# Antibody replacements against a DUF2147 domain-containing protein

The starting design is an antibody Fv set against a DUF2147 domain-containing protein from Shimia thalassica. Every structure and binding outcome here is computed; nothing was measured.

Target: MKTALRSVAIAATILTAGLAQADILGTWRTEPSDGATLDVKIAACGDALCGHVVDVNGGADASLIGTQIIKGMTGSDAAGYSGGQIFAPDTGKWYRSKISRSGNNISVSGCVAGGLICRSQIWTTR

Starting design: VH: EVQLVQSGGDLVQPGGSLRLSCAVSGFTISDYDMTWVRQAPGRGLEWVSLIAPGGNTVYADSVKGRFTISRDNSKNTLYLQMNSLRVEDTAVYYCARYTTLEPFAIEILYWGQGTLVTVSS VL: DIQMTQSPSALSASVGDRVTITCQASQDIGHILNWYQQKPGKAPKLLIYDADELQTGVPSRFSGGGSGTDFTFTISSLQPEDIATYYCHQNFDEVQTFGQGTKVELK

Predicted structure:
């Protein structure tokens, strides 16, 4: 019975994990560029979130699979995600990034000036 | 043609106030990030402040609480209100505009001519 | 604030020499690093943005490189008109910062 009470507390922790499941973890499809899209998996990496290309579509270069697109992101759905960087495969450069979630979409931005000045894309859940 | 024409530089005493102006032409000021950068005589460049199109502002720690960046969109003019001036605020002040540069850059490209502010007893 | 440390603070070189200036950021700024040229009595001029992109109208003898925390600026063959002070600049953070500058002079 005492062990069952701690199992009930673990079930309450599972409800908290369900709120954490509302985070941007998972696989997202980028906006099309000349018909091409990337599928990017966002996952935990240490104390931060990272993103890697897991698939390509619409004639996108398959050599991009495995490329890191996002590093060092932190935050939550409520506060937004920031502090990290996004990689632009077309330029080969890392930019400061913000991510915000709106329903089944995320707005993924490359930014300067600490996030005040951004260019954004909408990524959709896979 | 993009032009930034500055005015309002002066000699003021410590603790005084001064407002710098930067009249712009060739673009609508509210469409661009605008900035002030200063340079003390014989010294390097120091970024001072920025105002974004949406109106958000950022300040260097050295001027925060004393300086206010603003714009008047109807006059197409940027301002820097400087209060509680100190001797170390003596500098040439530049207004400048950011420009979107390919591929993903937004950087300072267009500069005013500079105006001297001297803070001295 | 992100500190930008340039090296050297001054140098002398002859026409035709290769000139290299370094800039170190106190944290990872990706590629958001710019180089400005300033001649006496003039406003600064953007030469290089995003670490290695040459601004329109800038001669190809100017180049940049690096990422993260360590950056370089190079003049492949110094010309008399390149005598100026050069600044690195980060626009990664809300509060932007310049390096202290490198004065380039003729021998």
């Amino acid at each position: 019975m005492k062990t069952a009470l701690r199992s009930v507390a673990i079930a309450a922790t599972i409800l908290t994990a369900g709120l954490a499941q509302a985070d941007i973890l998972g696989t997202w499809r980028t906006e099309p560029s000349d018909g091409a899209t990337l599928d990017v998996k966002i996952a935990a990496c240490g104390d931060a979130l990272c993103g890697h290309v897991v698939d390509v579509n619409g004639g996108a270069d398959a050599s991009l699979i495995g490329t890191q697109i996002i590093k060092g992101m932190t935050g939550s759905d409520a506060a937004g995600y920031s502090g990290g960087q996004i990689f632009a495969p077309d330029t080969g450069k890392w930019y400061r990034s913000k991510i915000s979630r709106s329903g089944n979409n995320i707005s993924v931005s490359g930014c300067v000036a600490g996030g005040l000045i951004c260019r954004s894309q909408i990524w959709t859940t896979r | 043609e993009v032009q930034l024409v500055q005015s309002g530089g002066d000699l003021v005493q410590p603790g005084g106030s001064l407002r710098l102006s930067c009249a712009v032409s060739g673009f609508t000021i509210s469409d661009y990030d605008m900035t002030w950068v200063r340079q003390a005589p014989g010294r390097g460049l120091e970024w001072v402040s920025l105002i974004a199109p949406g109106g958000n502002t950022v300040y260097a720690d050295s001027v925060k609480g004393r300086f206010t960046i603003s714009r008047d969109n109807s006059k197409n003019t940027l301002y820097l209100q400087m209060n509680s001036l100190r001797v170390e605020d003596t500098a040439v002040y530049y207004c400048a505009r950011y420009t979107t540069l390919e591929p993903f850059a937004i950087e300072i490209l267009y500069w005013g001519q500079g105006t001297l502010v001297t803070v001295s007893s | 604030d992100i500190q930008m440390t340039q090296s050297p603070s001054a140098l002398s070189a002859s026409v035709g020499d290769r000139v290299t200036i370094t800039c170190q950021a106190s944290q990872d700024i990706g590629h958001i690093l710019n180089w400005y040229q300033q001649k006496p009595g003039k406003a600064p001029k953007l030469l290089i943005y995003d670490a290695d992109e040459l601004q329109t109208g800038v001669p190809s003898r100017f180049s940049g490189g690096g990422s993260g925390t360590d950056f370089t600026f190079t003049i492949s063959s110094l010309q008399p008109e390149d005598i100026a002070t050069y600044y690195c600049h980060q626009n990664f953070d809300e509060v932007q910062t310049f390096g202290q500058g490198t004065k380039v002079e003729l021998k």

Numbering runs sequentially along each chain. Heavy-chain Phe104 lies against target Tyr95, Gly110 and Arg119, while heavy-chain Asp33 and Ile106 meet target Ile117. Light-chain Asp50, Asp52 and Glu53 surround target Lys93, and CDR-L3 forms backbone hydrogen bonds with target Ala113 and Gly114. Each mutant is compared with the baseline, the best design so far.

## Heavy-chain Phe104Asp / light-chain Asp93Gly

Problem: What follows from these replacements in CDR-H3 and CDR-L3?

Solution: They are predicted to diminish binding sharply, leaving no reliable docking. The mutant gives up both the ring against target Tyr95 and Gly110 and a salt bridge to target Arg96; either loss could matter. The baseline stays.

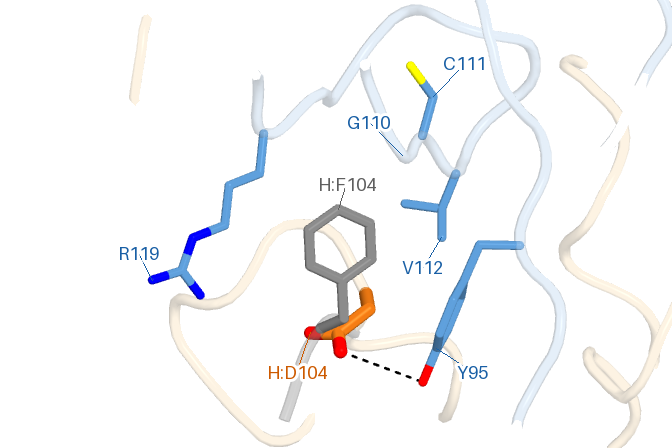
Heavy-chain Phe104Asp near target Tyr95, Gly110 and Arg119, with old side chains gray, new ones orange and target residues blue. These views use one predicted model apiece and draw its polar contacts as dashes; only those that persist from model to model count as bonds in the text.

## Light-chain Ile32Asp/Glu94Ile

Problem: How does this pair in CDR-L1 and CDR-L3 fare?

Solution: It is predicted to be very harmful and is dropped, with no dependable placement on the target. Light-chain Ile32 touched target Tyr95 and Val112, a greasy surface that probably suits aspartate poorly. Light-chain Glu94, beside target Gly114 and Leu116, changes too, so the cause is uncertain.

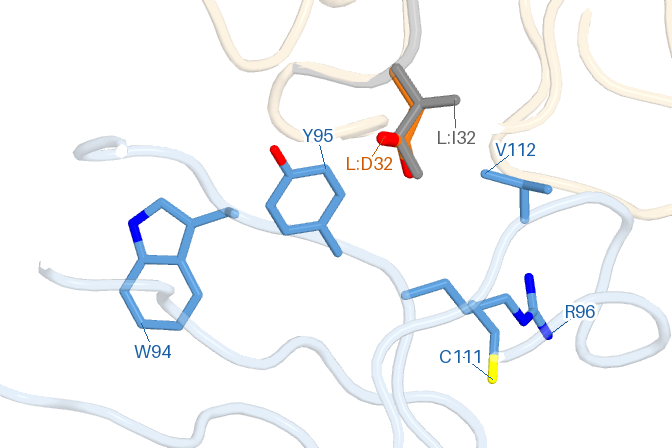
Light-chain Ile32Asp near target Tyr95 and Val112.

## Light-chain Asn91Leu

Problem: What does leucine do here in CDR-L3?

Solution: It is predicted to boost binding greatly and enters the baseline. Leucine keeps the backbone hydrogen bond to target Ala113 and adds contact with target Val112, plausibly a better partner for hydrocarbon than for an amide.

The antibody also shifts. Heavy-chain Tyr98, Thr100 and Phe104 gain contacts with target Ile117, Arg119 and Ile86, respectively. Light-chain Asp28 loses target Lys71 and Gln85, and light-chain His31 loses its backbone-to-backbone bond with target Trp94.

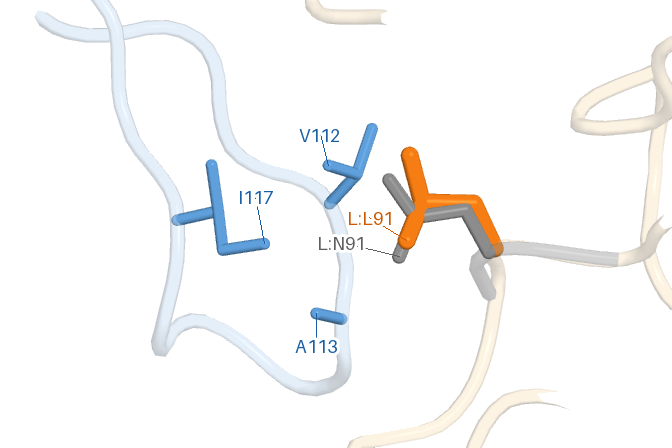
Light-chain Asn91Leu beside target Val112, Ala113 and Ile117.

## Heavy-chain Leu50Glu

Problem: Does a charge here in CDR-H2 matter?

Solution: It is predicted to be harmless but no improvement, so leucine stays. Both side chains touch target Leu116 and Ile117, perhaps because glutamate's methylene groups can stand in for leucine.

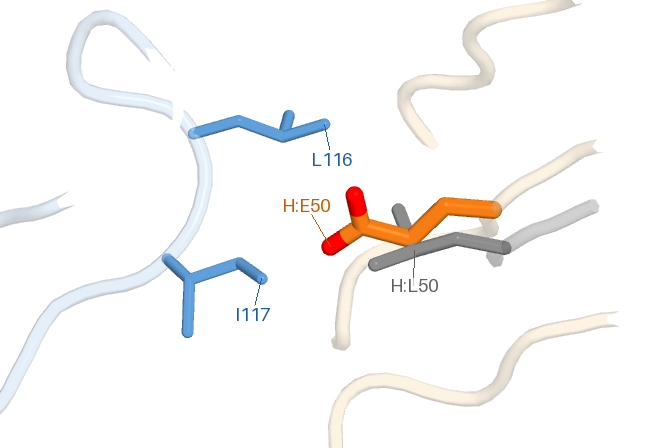
Heavy-chain Leu50Glu beside target Leu116 and Ile117.

## Heavy-chain Glu102Arg/Phe104Tyr

Problem: What comes of these CDR-H3 replacements?

Solution: Together they are predicted to be helpful, and both join the baseline. Heavy-chain Glu102 only grazed target Arg119, whereas arginine rests against target Thr91, in a loop whose acidic Asp90 may favor a positive charge. Heavy-chain Tyr104 retains target Ile86, Tyr95 and Gly110 but loses Ser109 and Gln121. Neither replacement can be credited alone.

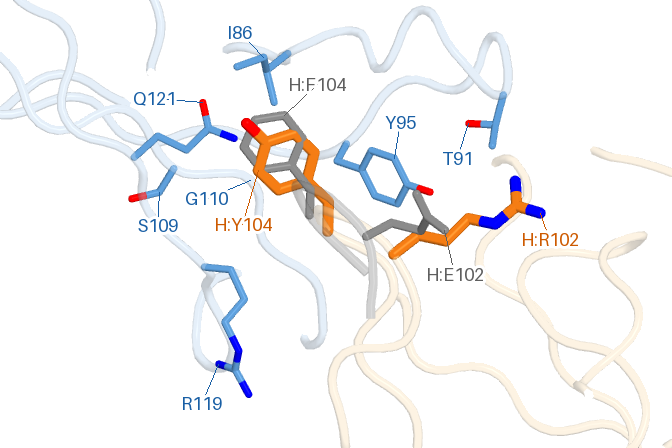
Heavy-chain Glu102Arg/Phe104Tyr among target Ile86, Thr91, Tyr95 and Arg119.

## Light-chain Ile32Phe/Phe92Tyr

Problem: How do these aromatics in CDR-L1 and CDR-L3 perform?

Solution: The pair is predicted to boost binding and is carried forward. Light-chain residue 32 still touches target Tyr95 and Val112, and light-chain residue 92 keeps its backbone bond to target Gly114. Phenylalanine may cover the hydrophobic patch more fully, but the unchanged contacts do not explain the gain.

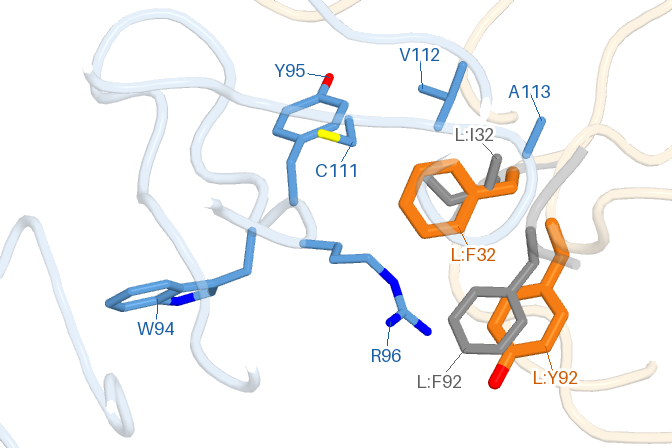
Light-chain Ile32Phe/Phe92Tyr near target Tyr95, Val112 and Ala113.

## Heavy-chain Thr100Leu / light-chain Asp93Ser

Problem: What is the effect of changing both CDR3 loops this way?

Solution: Predicted binding hardly moves, and the baseline stands. Leucine meets target Arg119 as threonine did. Light-chain Asp93, now without its original salt bridge, only brushes target Ala113 and Gly114, as does serine, so its charge seems dispensable here.

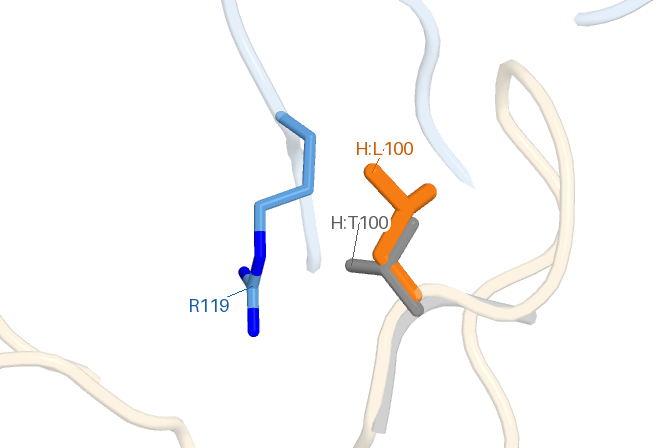
Heavy-chain Thr100Leu beside target Arg119.

## Heavy-chain Asp33Leu

Problem: What happens with leucine at this CDR-H1 position?

Solution: It is predicted to diminish binding severely and is discarded. Aspartate lay against target Ile117, seemingly a natural partner for leucine, yet the mutant finds no trustworthy docking. The site may need a smaller or more polar side chain.

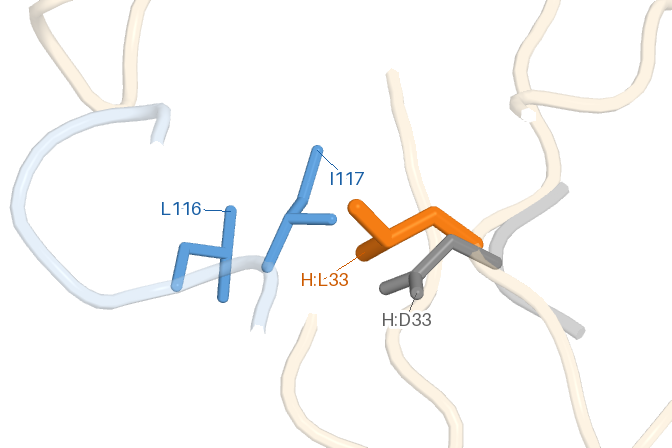
Heavy-chain Asp33Leu near target Leu116 and Ile117.

## Heavy-chain Arg102Met/Tyr104Ala

Problem: How does CDR-H3 respond to methionine and alanine?

Solution: The mutant is predicted to bind far more weakly and is set aside. In the baseline, heavy-chain Arg102 forms a salt bridge with target Asp90 and touches Thr91; methionine instead meets target Gln121 as the antibody shifts. Alanine only skims target Tyr95, abandoning Ile86 and Gly110. Losing the charge, the ring or both could be responsible.

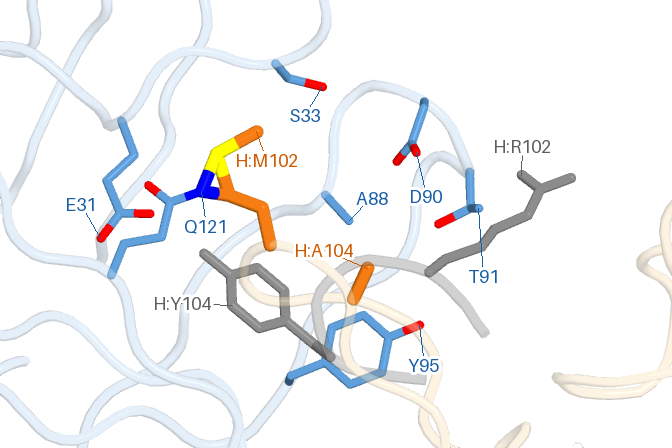
Heavy-chain Arg102Met/Tyr104Ala near target Asp90, Thr91, Tyr95 and Gln121.

## Heavy-chain Asp33Ser / light-chain Glu94Ala

Problem: What if these acids in CDR-H1 and CDR-L3 become small and neutral?

Solution: The change is predicted to be harmless, though the baseline remains. Serine preserves contact with target Ile117, while alanine loosens contact with target Leu116. Heavy-chain Pro103 gains a backbone bond to target Arg119, and heavy-chain Leu50 loses target Ile117. Neither negative charge appears essential.

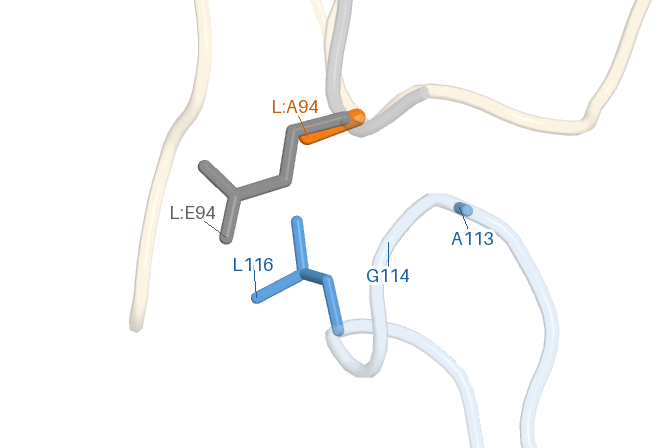
Light-chain Glu94Ala near target Ala113, Gly114 and Leu116.

## Heavy-chain Tyr104Ile / light-chain His31Gly

Problem: What results from these replacements in CDR-H3 and CDR-L1?

Solution: They are predicted to be highly harmful, yield no credible complex, and are not kept. Light-chain His31 touched target Lys93 and Tyr95 and hydrogen-bonded to the Trp94 backbone; glycine has no side chain to offer. Isoleucine may also fit poorly where the flat ring covered target Ile86, Tyr95 and Gly110.

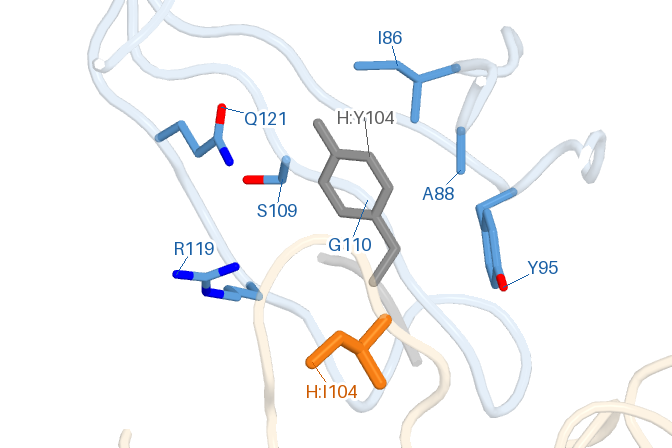
Heavy-chain Tyr104Ile near target Ile86, Tyr95 and Gly110.

## Heavy-chain Asp33Leu/Tyr98Phe

Problem: How does leucine in CDR-H1 fare alongside phenylalanine in CDR-H3?

Solution: This mutant is predicted to diminish binding greatly, so the baseline holds. Leucine touches target Ile117, but phenylalanine loses tyrosine's steady contact with it. Heavy-chain Ile106 trades target Arg119 for Val112, among other rearrangements. Since heavy-chain Asp33Leu was already damaging alone in the predictions, the missing hydroxyl's cost is unclear.

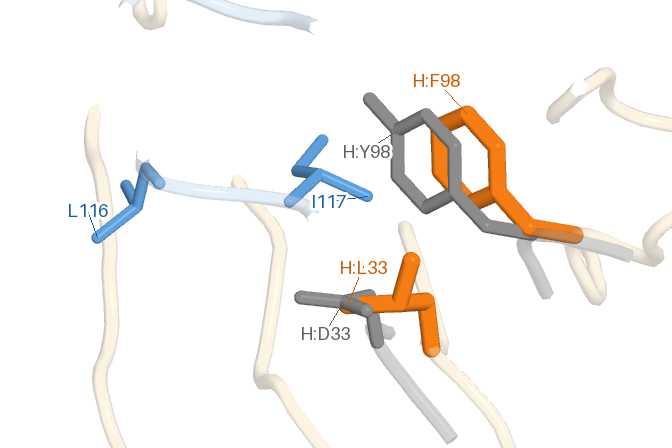
Heavy-chain Asp33Leu/Tyr98Phe beside target Leu116 and Ile117.

## Heavy-chain Asp33Asn/Tyr104Phe

Problem: Do these close substitutes in CDR-H1 and CDR-H3 make a difference?

Solution: They are predicted to leave binding about level and are not adopted. Asparagine still meets target Ile117. Phenylalanine keeps the ring's contacts and adds target Ser109, while heavy-chain Arg102 loses target Thr91. The ring seems to matter more than its hydroxyl.

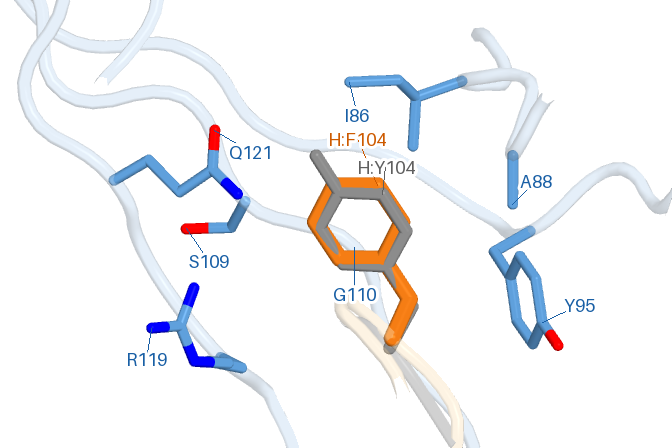
Heavy-chain Tyr104Phe near target Ile86, Tyr95, Ser109 and Gly110.

## Heavy-chain Val58Ile / light-chain Asp50Tyr

Problem: What do larger residues do in CDR-H2 and CDR-L2?

Solution: The pair is predicted to be strongly harmful and is left behind. Isoleucine touches target Leu116 as valine did. Tyrosine stays against target Lys93 and Tyr95 but loses aspartate's hydrogen bonds to them, bonding instead to the target Trp94 backbone. Light-chain His31 loses its own bond there and its contact with target Tyr95. This disruption suggests tyrosine is the culprit, though it is not tested alone.

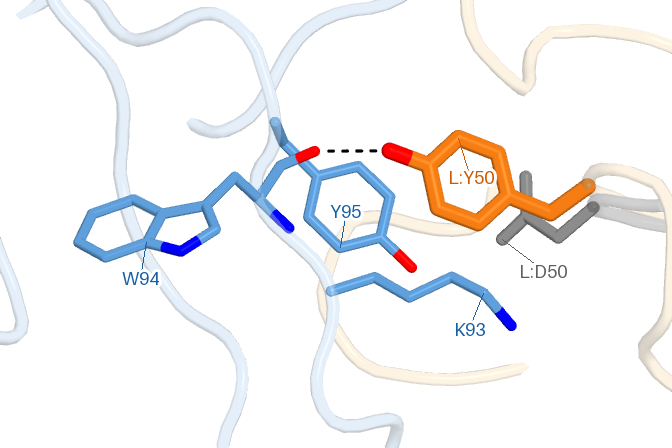
Light-chain Asp50Tyr beside target Lys93, Trp94 and Tyr95.

## The resulting design and its target

The best design carries heavy-chain Glu102Arg/Phe104Tyr and light-chain Ile32Phe/Asn91Leu/Phe92Tyr. It is predicted to bind far better than the start, with a confidently modelled interface.

Final design: VH: EVQLVQSGGDLVQPGGSLRLSCAVSGFTISDYDMTWVRQAPGRGLEWVSLIAPGGNTVYADSVKGRFTISRDNSKNTLYLQMNSLRVEDTAVYYCARYTTLRPYAIEILYWGQGTLVTVSS VL: DIQMTQSPSALSASVGDRVTITCQASQDIGHFLNWYQQKPGKAPKLLIYDADELQTGVPSRFSGGGSGTDFTFTISSLQPEDIATYYCHQLYDEVQTFGQGTKVELK

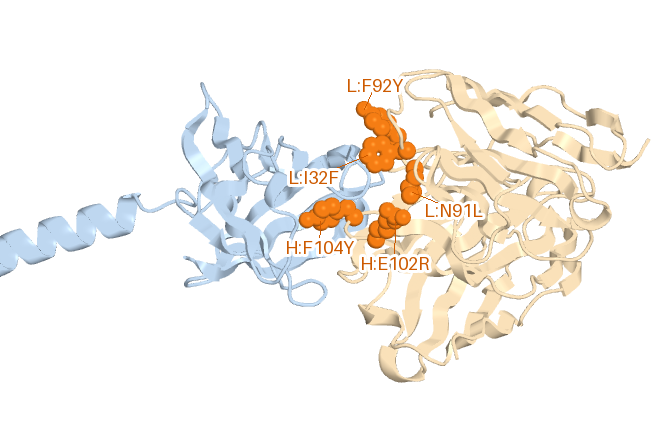
The final complex, with the target pale blue, the binder pale orange and side chains that differ from the start as orange spheres.

The predictions favor hydrophobic cover for target Tyr95 and Val112: leucine at light-chain 91, the clearest single gain, phenylalanine at light-chain 32, and an aromatic ring at heavy-chain 104 that also reaches target Ile86 and Gly110. Around this patch, they favor light-chain His31 and the acidic light-chain residues 50, 52 and 53 near target Lys93, heavy-chain Arg102 opposite target Asp90, and CDR-L3 backbone bonds to target Ala113 and Gly114.

Beside target Ile117, they favor keeping heavy-chain Tyr98 and a small polar residue at heavy-chain 33, where leucine should be avoided. Heavy-chain 50 and 100 and light-chain 93 and 94 tolerate some change. On the weaker evidence of paired replacements, the predictions also discourage losing the ring at heavy-chain 104 or placing glycine at light-chain 31, aspartate at light-chain 32 or tyrosine at light-chain 50.